Designing a nanobody against the PglD N-terminal domain-containing protein of Sphingopyxis

The target is the PglD N-terminal domain-containing protein from an unclassified Sphingopyxis.

Target sequence: MRHIIFGNGGHGREVADMLRRRLAASETICFATDGGGGAMFDLPVLDSAELGPDDTIYIAVGSGSAREEIERRLVTMGCRIGSMIASTALVSPFATLGEGALVSDFTMINAAAVVGRQFQCNMYAYVAHDCRIGDFVTFAPAACCNGGVEIGDHAYIGSGALIRQNIRIGRGATVGMGAVVVSDVPDFATVVGNPAGPMRPSCSHG

Starting design, a nanobody numbered sequentially along its chain: DVQLVESGGGLVQPGGSLRLSCAASESIARSYYWAWYRQGPGEQRELVAVISRSGIADYADSVKGRFTISRDNAKNMVYLLMSNLRPEDTAVYYCNRVQRDPWGQGTQVTVSS

In silico complex, binder last:
């Protein structure tokens, strides 16, 4: 069985390191990109067109929309989708986690959290108790999602953002780096700041 | 265990159309992907169409433009609309959650030349 990291950028390199710590020495790790070529960490970078049913794929691409497109294409080619859960991650046995998760070092997914497909939980981020996280959601490093939060599909939670308990983050929303989110965020909105609000200043005129 | 029942197959002339249906014993909304596969005599099962929960579909090259996969969570059904059928489309057709046990019995499609 081959383990294929799709994407050889920074996140892909982190995934390779974490997979090496989890896999048996007999298991093969490669990277893949569209077009392929070269090597990373002395591991081959395959053309994605070479992938097939004996390959387990880890999609190390930060954009949720891009992950969905890549996953669908690879599934159509017969590939299997894998999850990488770092040895230092603490995932509650009472949580549920969809396929294709990349759960990095020093993260937590707490009791009764329900997390969808292709979740990326980067280092030091957490999902507190009772959260409902959609499909293709990305947490950047140290993102803090407090209890009972709902997050829609394809949302992006920026590095070091703090999300107040019991609020809703809409589908496709972007929470900026370091934002302090104290109220609901609409679908496809981008919020920044402390307290978080729309990108343009709405209160500067009044 | 999930039970899958495929139906809608039959004998059809080249250029004809059929609509295949797939009923599942549990809600189809629980699975992110649904797919149709086919298996000709002496051949391996091959994927012909896949659809995501959001409704985005992909197709094998051999059926692009002729087949349409859909899913209806309210009716708890997955469909394959097959148009402009050719003799090489003759096969047993299966729905599945993408290569997961169990499989259904399939439904036979025969395109007479």
């Amino acid at each position: 069985m081959r383990h294929i990291i799709f994407g050889n950028g920074g996140h892909g390199r982190e995934v390779a390191d974490m997979l090496r710590r989890r896999l048996a020495a007999s298991e093969t790790i490669c990277f893949a990109t569209d077009g392929g070529g070269g090597a990373m960490f002395d591991l081959p970078v395959l053309d994605s067109a070479e992938l097939g049913p004996d390959d387990t794929i880890y999609i190390a691409v930060g954009s949720g929309s891009a992950r969905e497109e890549i996953e669908r294409r690879l599934v159509t080619m017969g590939c299997r989708i894998g999850s990488m859960i770092a040895s230092t991650a603490l995932v509650s046995p009472f949580a549920t986690l969809g396929e294709g998760a990349l759960v990095s070092d020093f993260t937590m997914i707490n009791a009764a959290a329900v997390v969808g497909r292709q979740f990326q939980c980067n280092m030091y981020a957490y999902v507190a108790h009772d959260c409902r996280i959609g499909d293709f959601v990305t947490f950047a490093p140290a993102a803090c999602c407090n209890g009972g939060v709902e997050i829609g599909d394809h949302a992006y939670i920026g590095s070091g953002a703090l999300i107040r308990q019991n609020i809703r983050i809409g589908r496709g929303a972007t929470v900026g780096m370091g934002a302090v989110v104290v109220s609901d965020v609409p679908d496809f909105a981008t919020v920044v700041g402390n307290p978080a609000g729309p990108m343009r200043p709405s209160c500067s005129h009044g | 265990d999930v039970q899958l029942v495929e139906s809608g197959g039959g004998l059809v002339q080249p250029g004809g159309s059929l609509r295949l249906s797939c009923a599942a014993s549990e809600s189809i909304a629980r699975s992110y992907y649904w797919a149709w596969y086919r298996q000709g005599p002496g051949e391996q099962r091959e994927l012909v169409a896949v659809i995501s929960r959001s409704g985005i579909a992909d197709y094998a090259d051999s059926v692009k433009g002729r087949f349409t996969i859909s899913r209806d969570n309210a009716k708890n059904m997955v469909y394959l609309l097959m148009s402009n059928l050719r003799p090489e489309d003759t096969a047993v057709y299966y729905c599945n959650r993408v290569q997961r046990d169990p499989w259904g019995q399939g439904t036979q499609v025969t395109v007479s030349s």

No binding was measured for anything described here; the structures and the effects of every change are computed predictions.

1. The first variant carried Tyr33Lys, in CDR1, the first of the nanobody's three binding loops. With this change made to the starting design, binding to the target was predicted to be poorer. The binder's Tyr33 had formed a hydrogen bond with the target's Glu71 and rested against Glu71, Arg72 and Arg117. With Lys33 the model gave no reliable placement, so no new contacts can be read. A likely reason is that lysine lacks the aromatic ring and brings a positive charge close to two target arginines. The starting design remained the best design so far.

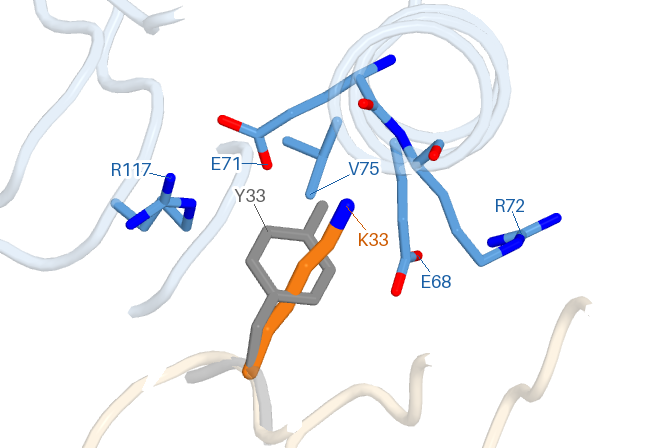
Close-up of Tyr33Lys laid onto the earlier design's pose, with the old side chain gray, the new one orange and the target's Glu68, Glu71, Arg72, Val75 and Arg117 blue. Throughout, dashed lines are the polar contacts of just the one model drawn; only those that persist from model to model count as bonds in the text.

2. The next variant, again built on the starting design, carried Tyr33Val. This substitution was predicted to reduce affinity for the target. The same tyrosine contacts were at stake: the hydrogen bond to Glu71 and the broad contact with Glu71, Arg72 and Arg117. The valine version had no dependable pose. Valine is small and has no polar group in its side chain, so it probably could replace neither the ring's surface nor the hydrogen bond. The change was not kept.

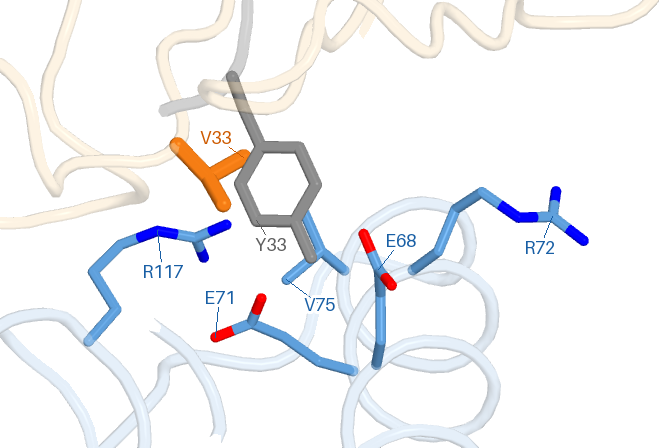
Close-up of Tyr33Val, with the target's Glu68, Glu71, Arg72, Val75 and Arg117 drawn.

3. Tyr33Leu tried a larger hydrophobic side chain at the same CDR1 position. The target was expected to associate with this variant less readily than with the best design so far. Once more the modelled position of the binder was too uncertain to show what residue 33 touched. Leucine offers more bulk than valine, but it is neither aromatic nor able to form a side-chain hydrogen bond, which may be why the extra size did not rescue it. The starting design was retained.

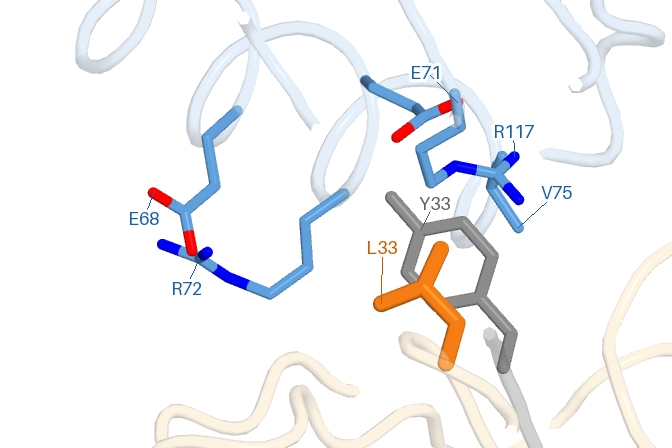
Close-up of Tyr33Leu, with the target's Glu68, Glu71, Arg72, Val75 and Arg117 drawn.

4. Tyr33His put a different aromatic, polar side chain in the same place. Under this change, the interface with the target was predicted to become weaker. Histidine can form hydrogen bonds, yet the model did not settle on a trustworthy pose. Its ring is smaller than tyrosine's and carries no hydroxyl, so it may not have covered the same patch around Glu71, Arg72 and Arg117. The starting design still stood.

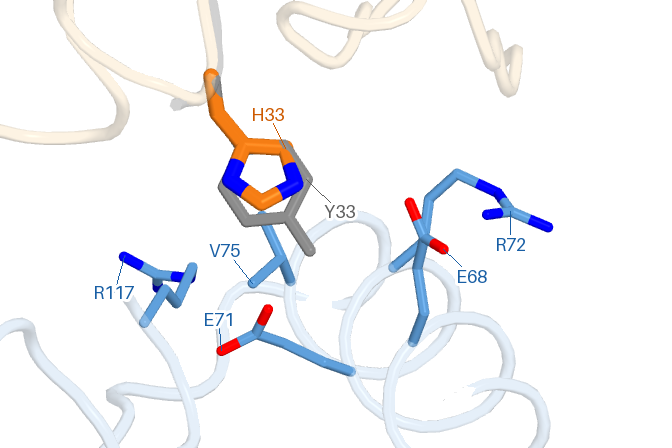
Close-up of Tyr33His laid onto the earlier design's pose, with the target's Glu68, Glu71, Arg72, Val75 and Arg117 drawn.

5. Here two changes were evaluated together, Asp58Ser + Gln99Trp, and the resulting binder was predicted to be a tighter binder of the target than the best design so far. In CDR2, Asp58 had made a salt bridge with the target's Arg72 and touched Thr76; Ser58 kept only the contact with Thr76. In CDR3, Gln99 had merely come near Gly78, whereas the Trp99 side chain hydrogen-bonded to the backbone of Gly78 and lay against Arg80. The binder's Tyr33 also reached Ile81. The new tryptophan contacts may have outweighed the lost salt bridge, but this pair alone cannot divide the credit. Both changes were carried forward.

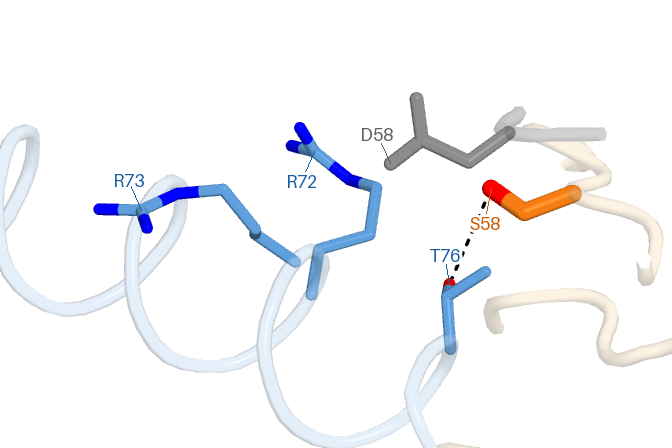
Close-up of Asp58Ser, with the target's Arg72, Arg73 and Thr76 drawn.

6. The next variant added Ile56Met, in CDR2, to that improved design. Introducing it was predicted to lower the binder's affinity for the target by a large margin. Ile56 had rested against Arg72, on a target helix. With Met56 the placement became unreliable, so the fate of that contact is unknown. Both residues are hydrophobic, so greasiness alone does not seem to be enough; methionine's longer, more flexible chain may suit this spot less well. Ile56 was kept.

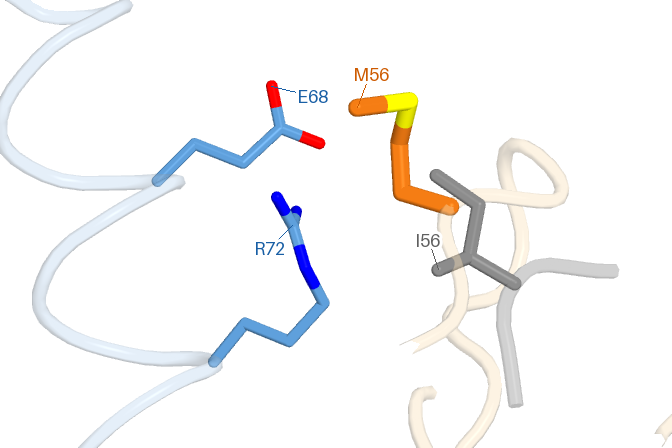
Close-up of Ile56Met, with the target's Glu68 and Arg72 drawn.

7. Tyr33Lys was now made again, this time in the design carrying Ser58 and Trp99. Binding to the target was predicted to be much poorer. Tyr33 still had its hydrogen bond to Glu71 and touched Glu71, Ile81 and Arg117, but the lysine variant gave no pose worth interpreting. The earlier inference still fits: a charged, non-aromatic chain is a poor substitute beside Arg117. The tyrosine stayed.

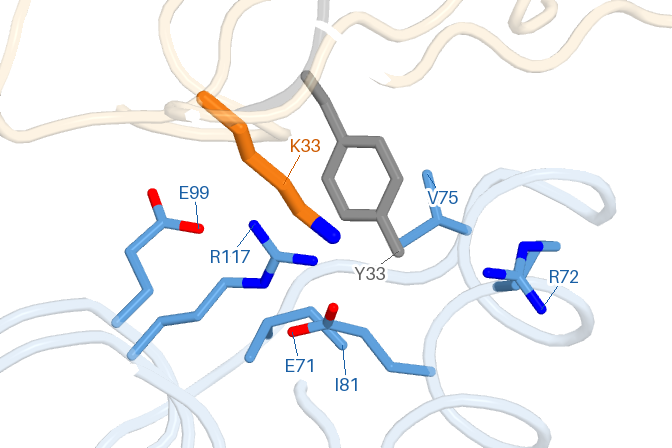
Close-up of Tyr33Lys in the newer design, with the target's Glu71, Arg72, Val75, Ile81, Glu99 and Arg117 drawn.

8. Ile56Glu replaced the CDR2 isoleucine with an acid. The substitution was predicted to reduce affinity for the target greatly. Glutamate might have been expected to pair with the neighboring Arg72, but no confident arrangement emerged to show such a pairing. Giving up a compact hydrophobic side chain for a charged one may have cost more than any attraction to the arginine returned. The best design so far did not change.

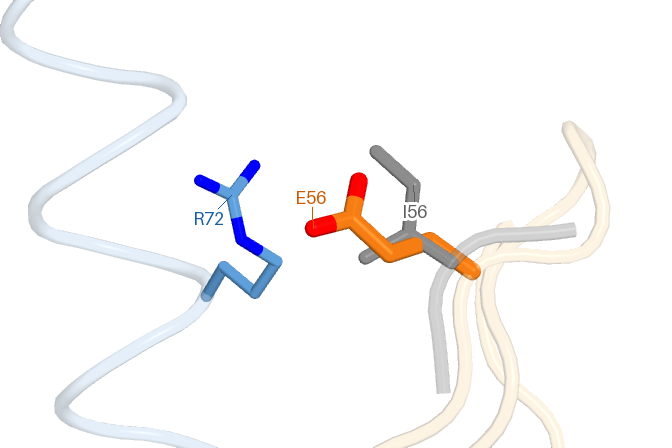
Close-up of Ile56Glu, with the target's Arg72 drawn.

9. Val98Lys altered CDR3, next to Trp99. The target was expected to associate with this variant far less readily than with the best design so far. Val98 had lain against the target's Val75, one hydrophobic side chain against another. After the change the binder could not be placed with confidence. Lysine's charge is a poor match for a hydrophobic neighbor, which is the probable cause. Val98 was retained.

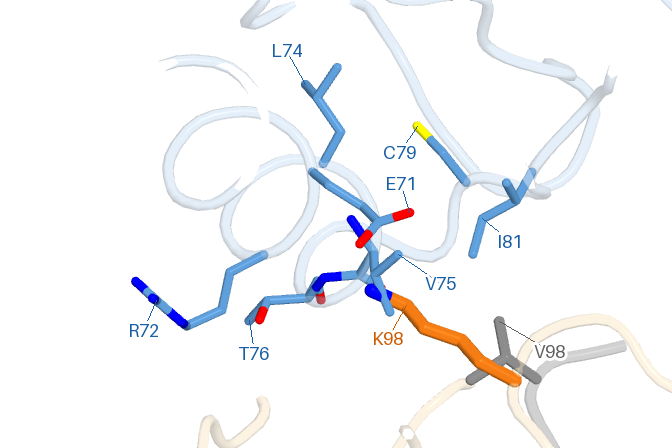
Close-up of Val98Lys laid onto the earlier design's pose, with the target's Glu71, Arg72, Leu74, Val75, Thr76, Cys79 and Ile81 drawn.

10. Tyr33Gln tested an uncharged polar side chain in CDR1. Under this change, the interface with the target was predicted to become much weaker. Glutamine can form hydrogen bonds, but it has no aromatic ring to spread over Glu71, Ile81 and Arg117, and the modelled complex again lacked a clear pose. Polarity without the ring was apparently insufficient. Tyr33 remained.

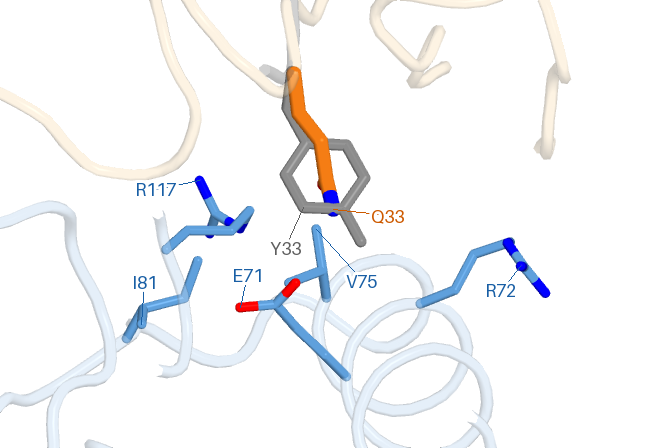
Close-up of Tyr33Gln laid onto the earlier design's pose, with the target's Glu71, Arg72, Val75, Ile81 and Arg117 drawn.

11. Ser54Asp was evaluated next, in CDR2, and the resulting binder was predicted to be a tighter binder of the target than the best design so far. Ser54 had made no lasting contact with the target. Asp54 sat close to Glu68, another negative charge, which ought to be unfavorable. The contacts therefore do not explain the gain. The change was carried forward all the same.

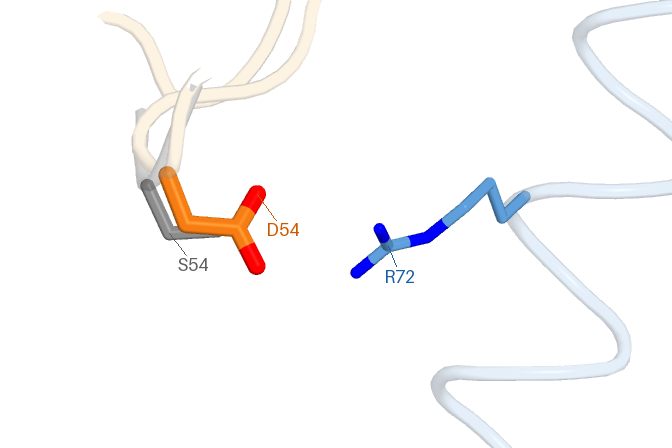
Close-up of Ser54Asp, with the target's Arg72 drawn.

12. Trp99Gln returned the CDR3 tryptophan to the original glutamine while leaving Ser58 and Asp54 in place. Introducing it was predicted to lower the binder's affinity for the target sharply. At stake were the hydrogen bond to the backbone of Gly78 and the contact with Arg80; with Gln99, no sound pose was found. This isolates the tryptophan's contribution in this design, and its large aromatic surface is the likeliest reason. Trp99 was kept.

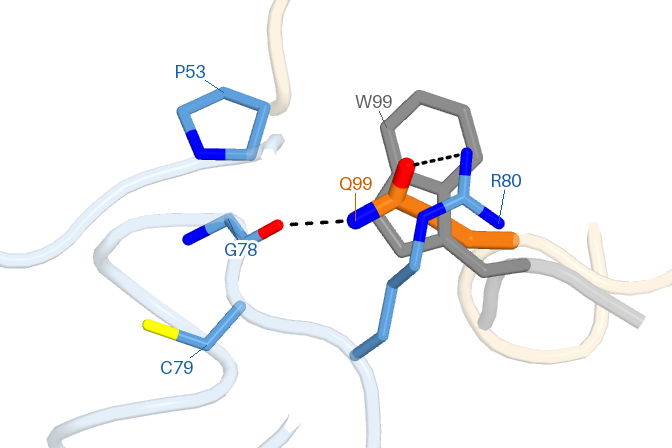
Close-up of Trp99Gln, with the target's Pro53, Gly78, Cys79 and Arg80 drawn.

13. Arg53Lys exchanged one positive charge for another in CDR2. With it, binding to the target was predicted to be better. Arg53 had formed a salt bridge with Asp135; Lys53 bridged both Asp135 and Asp153, two acids in target loops. Tyr32 gained contact with Asp135, while Tyr33 lost Ile81 and Ser58 lost a hydrogen bond to Thr76. Engaging a second acid may account for the gain. Lys53 joined the best design so far.

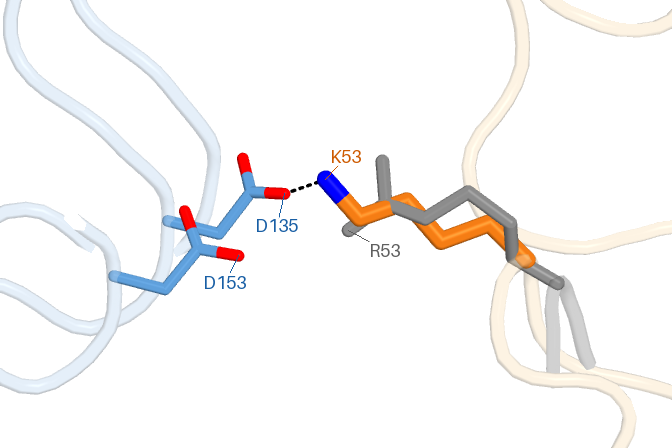
Close-up of Arg53Lys, with the target's Asp135 and Asp153 drawn.

14. Ser52Ala removed a hydroxyl from CDR2. The substitution was predicted to enhance affinity for the target. Neither side chain did much directly: Ser52 had no stable contact, and Ala52 only came near Arg72. The differences lay around it. Tyr32 gained a hydrogen bond to Arg72, Tyr33 touched it again, and Asp54 formed a salt bridge with it, while Val50 lost Thr76 and Ile56 lost Arg72. The smaller, nonpolar alanine may have let neighboring residues gather around Arg72. It was carried forward.

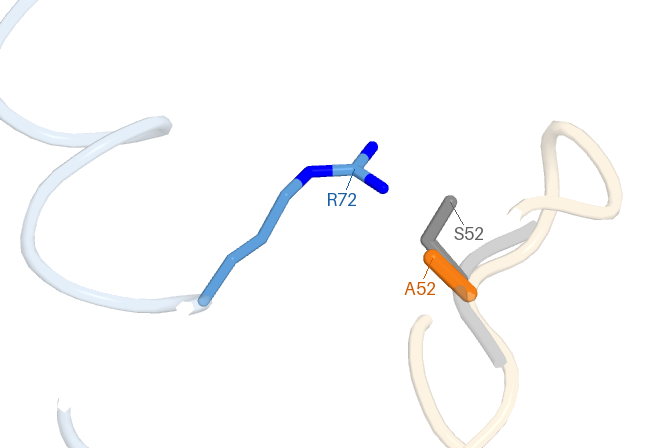
Close-up of Ser52Ala, with the target's Arg72 drawn.

15. The next variant combined Asp54Ser + Trp99Ser. The target was expected to associate with it far less readily than with the best design so far. Ser54 hydrogen-bonded to Glu68 but gave up the salt bridge with Arg72, and Ser99 had no steady contact where Trp99 had met Gly78 and Arg80. Ile56 regained Arg72, but Tyr32 lost its hydrogen bond there, Val50 lost Val75 and Arg100 lost its packing against Glu99. Losing the tryptophan's aromatic surface probably mattered, though the pair does not separate the two effects. Neither change was kept.

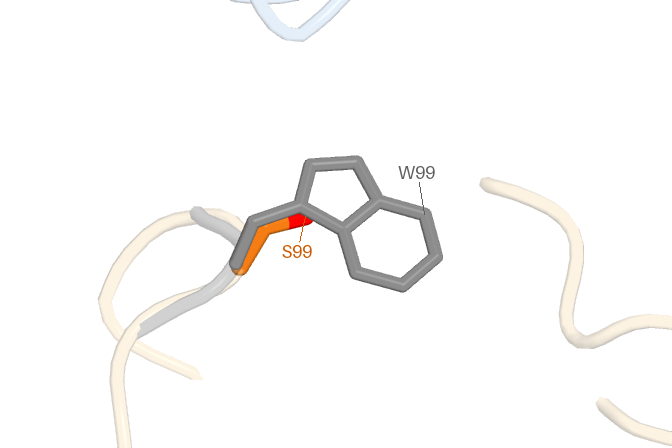
Close-up of Trp99Ser, with the old binder laid onto the new pose and no target residue close enough to be drawn.

16. Tyr59Leu changed a residue at the end of CDR2. Under it, the interface with the target was predicted to become neither stronger nor weaker. Tyr59 had scarcely reached Thr76, and Leu59 made no steady contact. Asp54 also moved out of the close approach to Glu68. With so little contact to lose, a neutral result is reasonable. The change was not adopted.

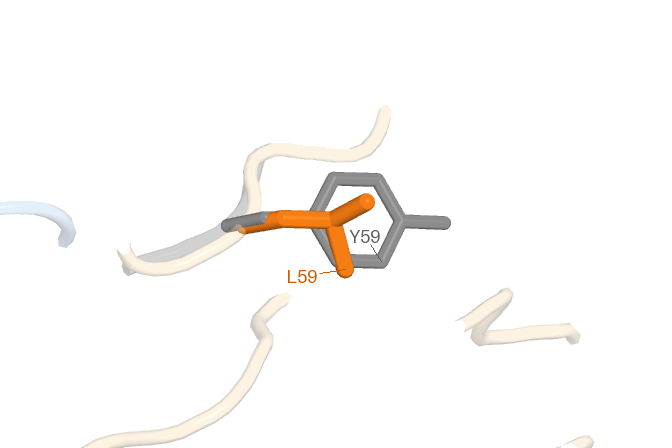
Close-up of Tyr59Leu, with no target residue close enough to be drawn.

The overall best was therefore the design carrying Asp58Ser, Gln99Trp, Ser54Asp, Arg53Lys and Ser52Ala, predicted to bind far better than the starting design.

Final design: DVQLVESGGGLVQPGGSLRLSCAASESIARSYYWAWYRQGPGEQRELVAVIAKDGIASYADSVKGRFTISRDNAKNMVYLLMSNLRPEDTAVYYCNRVWRDPWGQGTQVTVSS

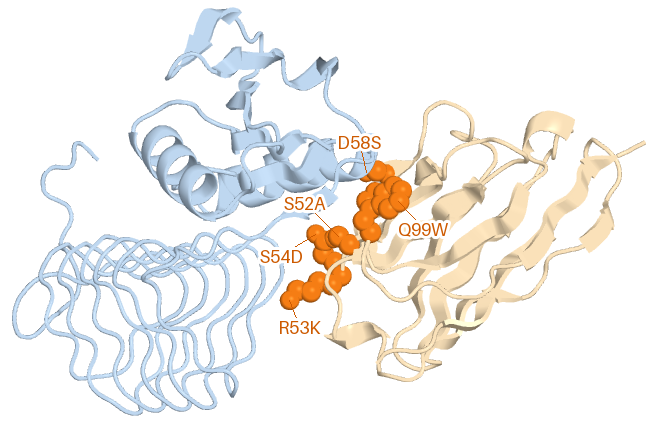
The whole final complex, with the target pale blue, the binder pale orange and the side chains that differ from the start shown as orange spheres.

What does this target want from a binder? The predictions favor tyrosine at position 33, where a ring and a hydroxyl together meet Glu71, Arg72 and Arg117; lysine, valine, leucine, histidine and glutamine all fell short. They favor tryptophan at 99, against Gly78 and Arg80, and a small hydrophobic residue at 98, facing Val75, where lysine should be avoided. Position 53 needs a positive charge near Asp135, with lysine preferred to arginine. Isoleucine is favored at 56 over methionine or glutamate, although its contact with Arg72 was absent from the final design, so its role is uncertain. Alanine at 52 and aspartate at 54 helped when introduced, perhaps through Arg72, but the early gain from Asp54 remains unexplained. Serine at 58 arrived with Trp99 and was never tested alone. Position 59 tolerates leucine, so effort is better spent elsewhere.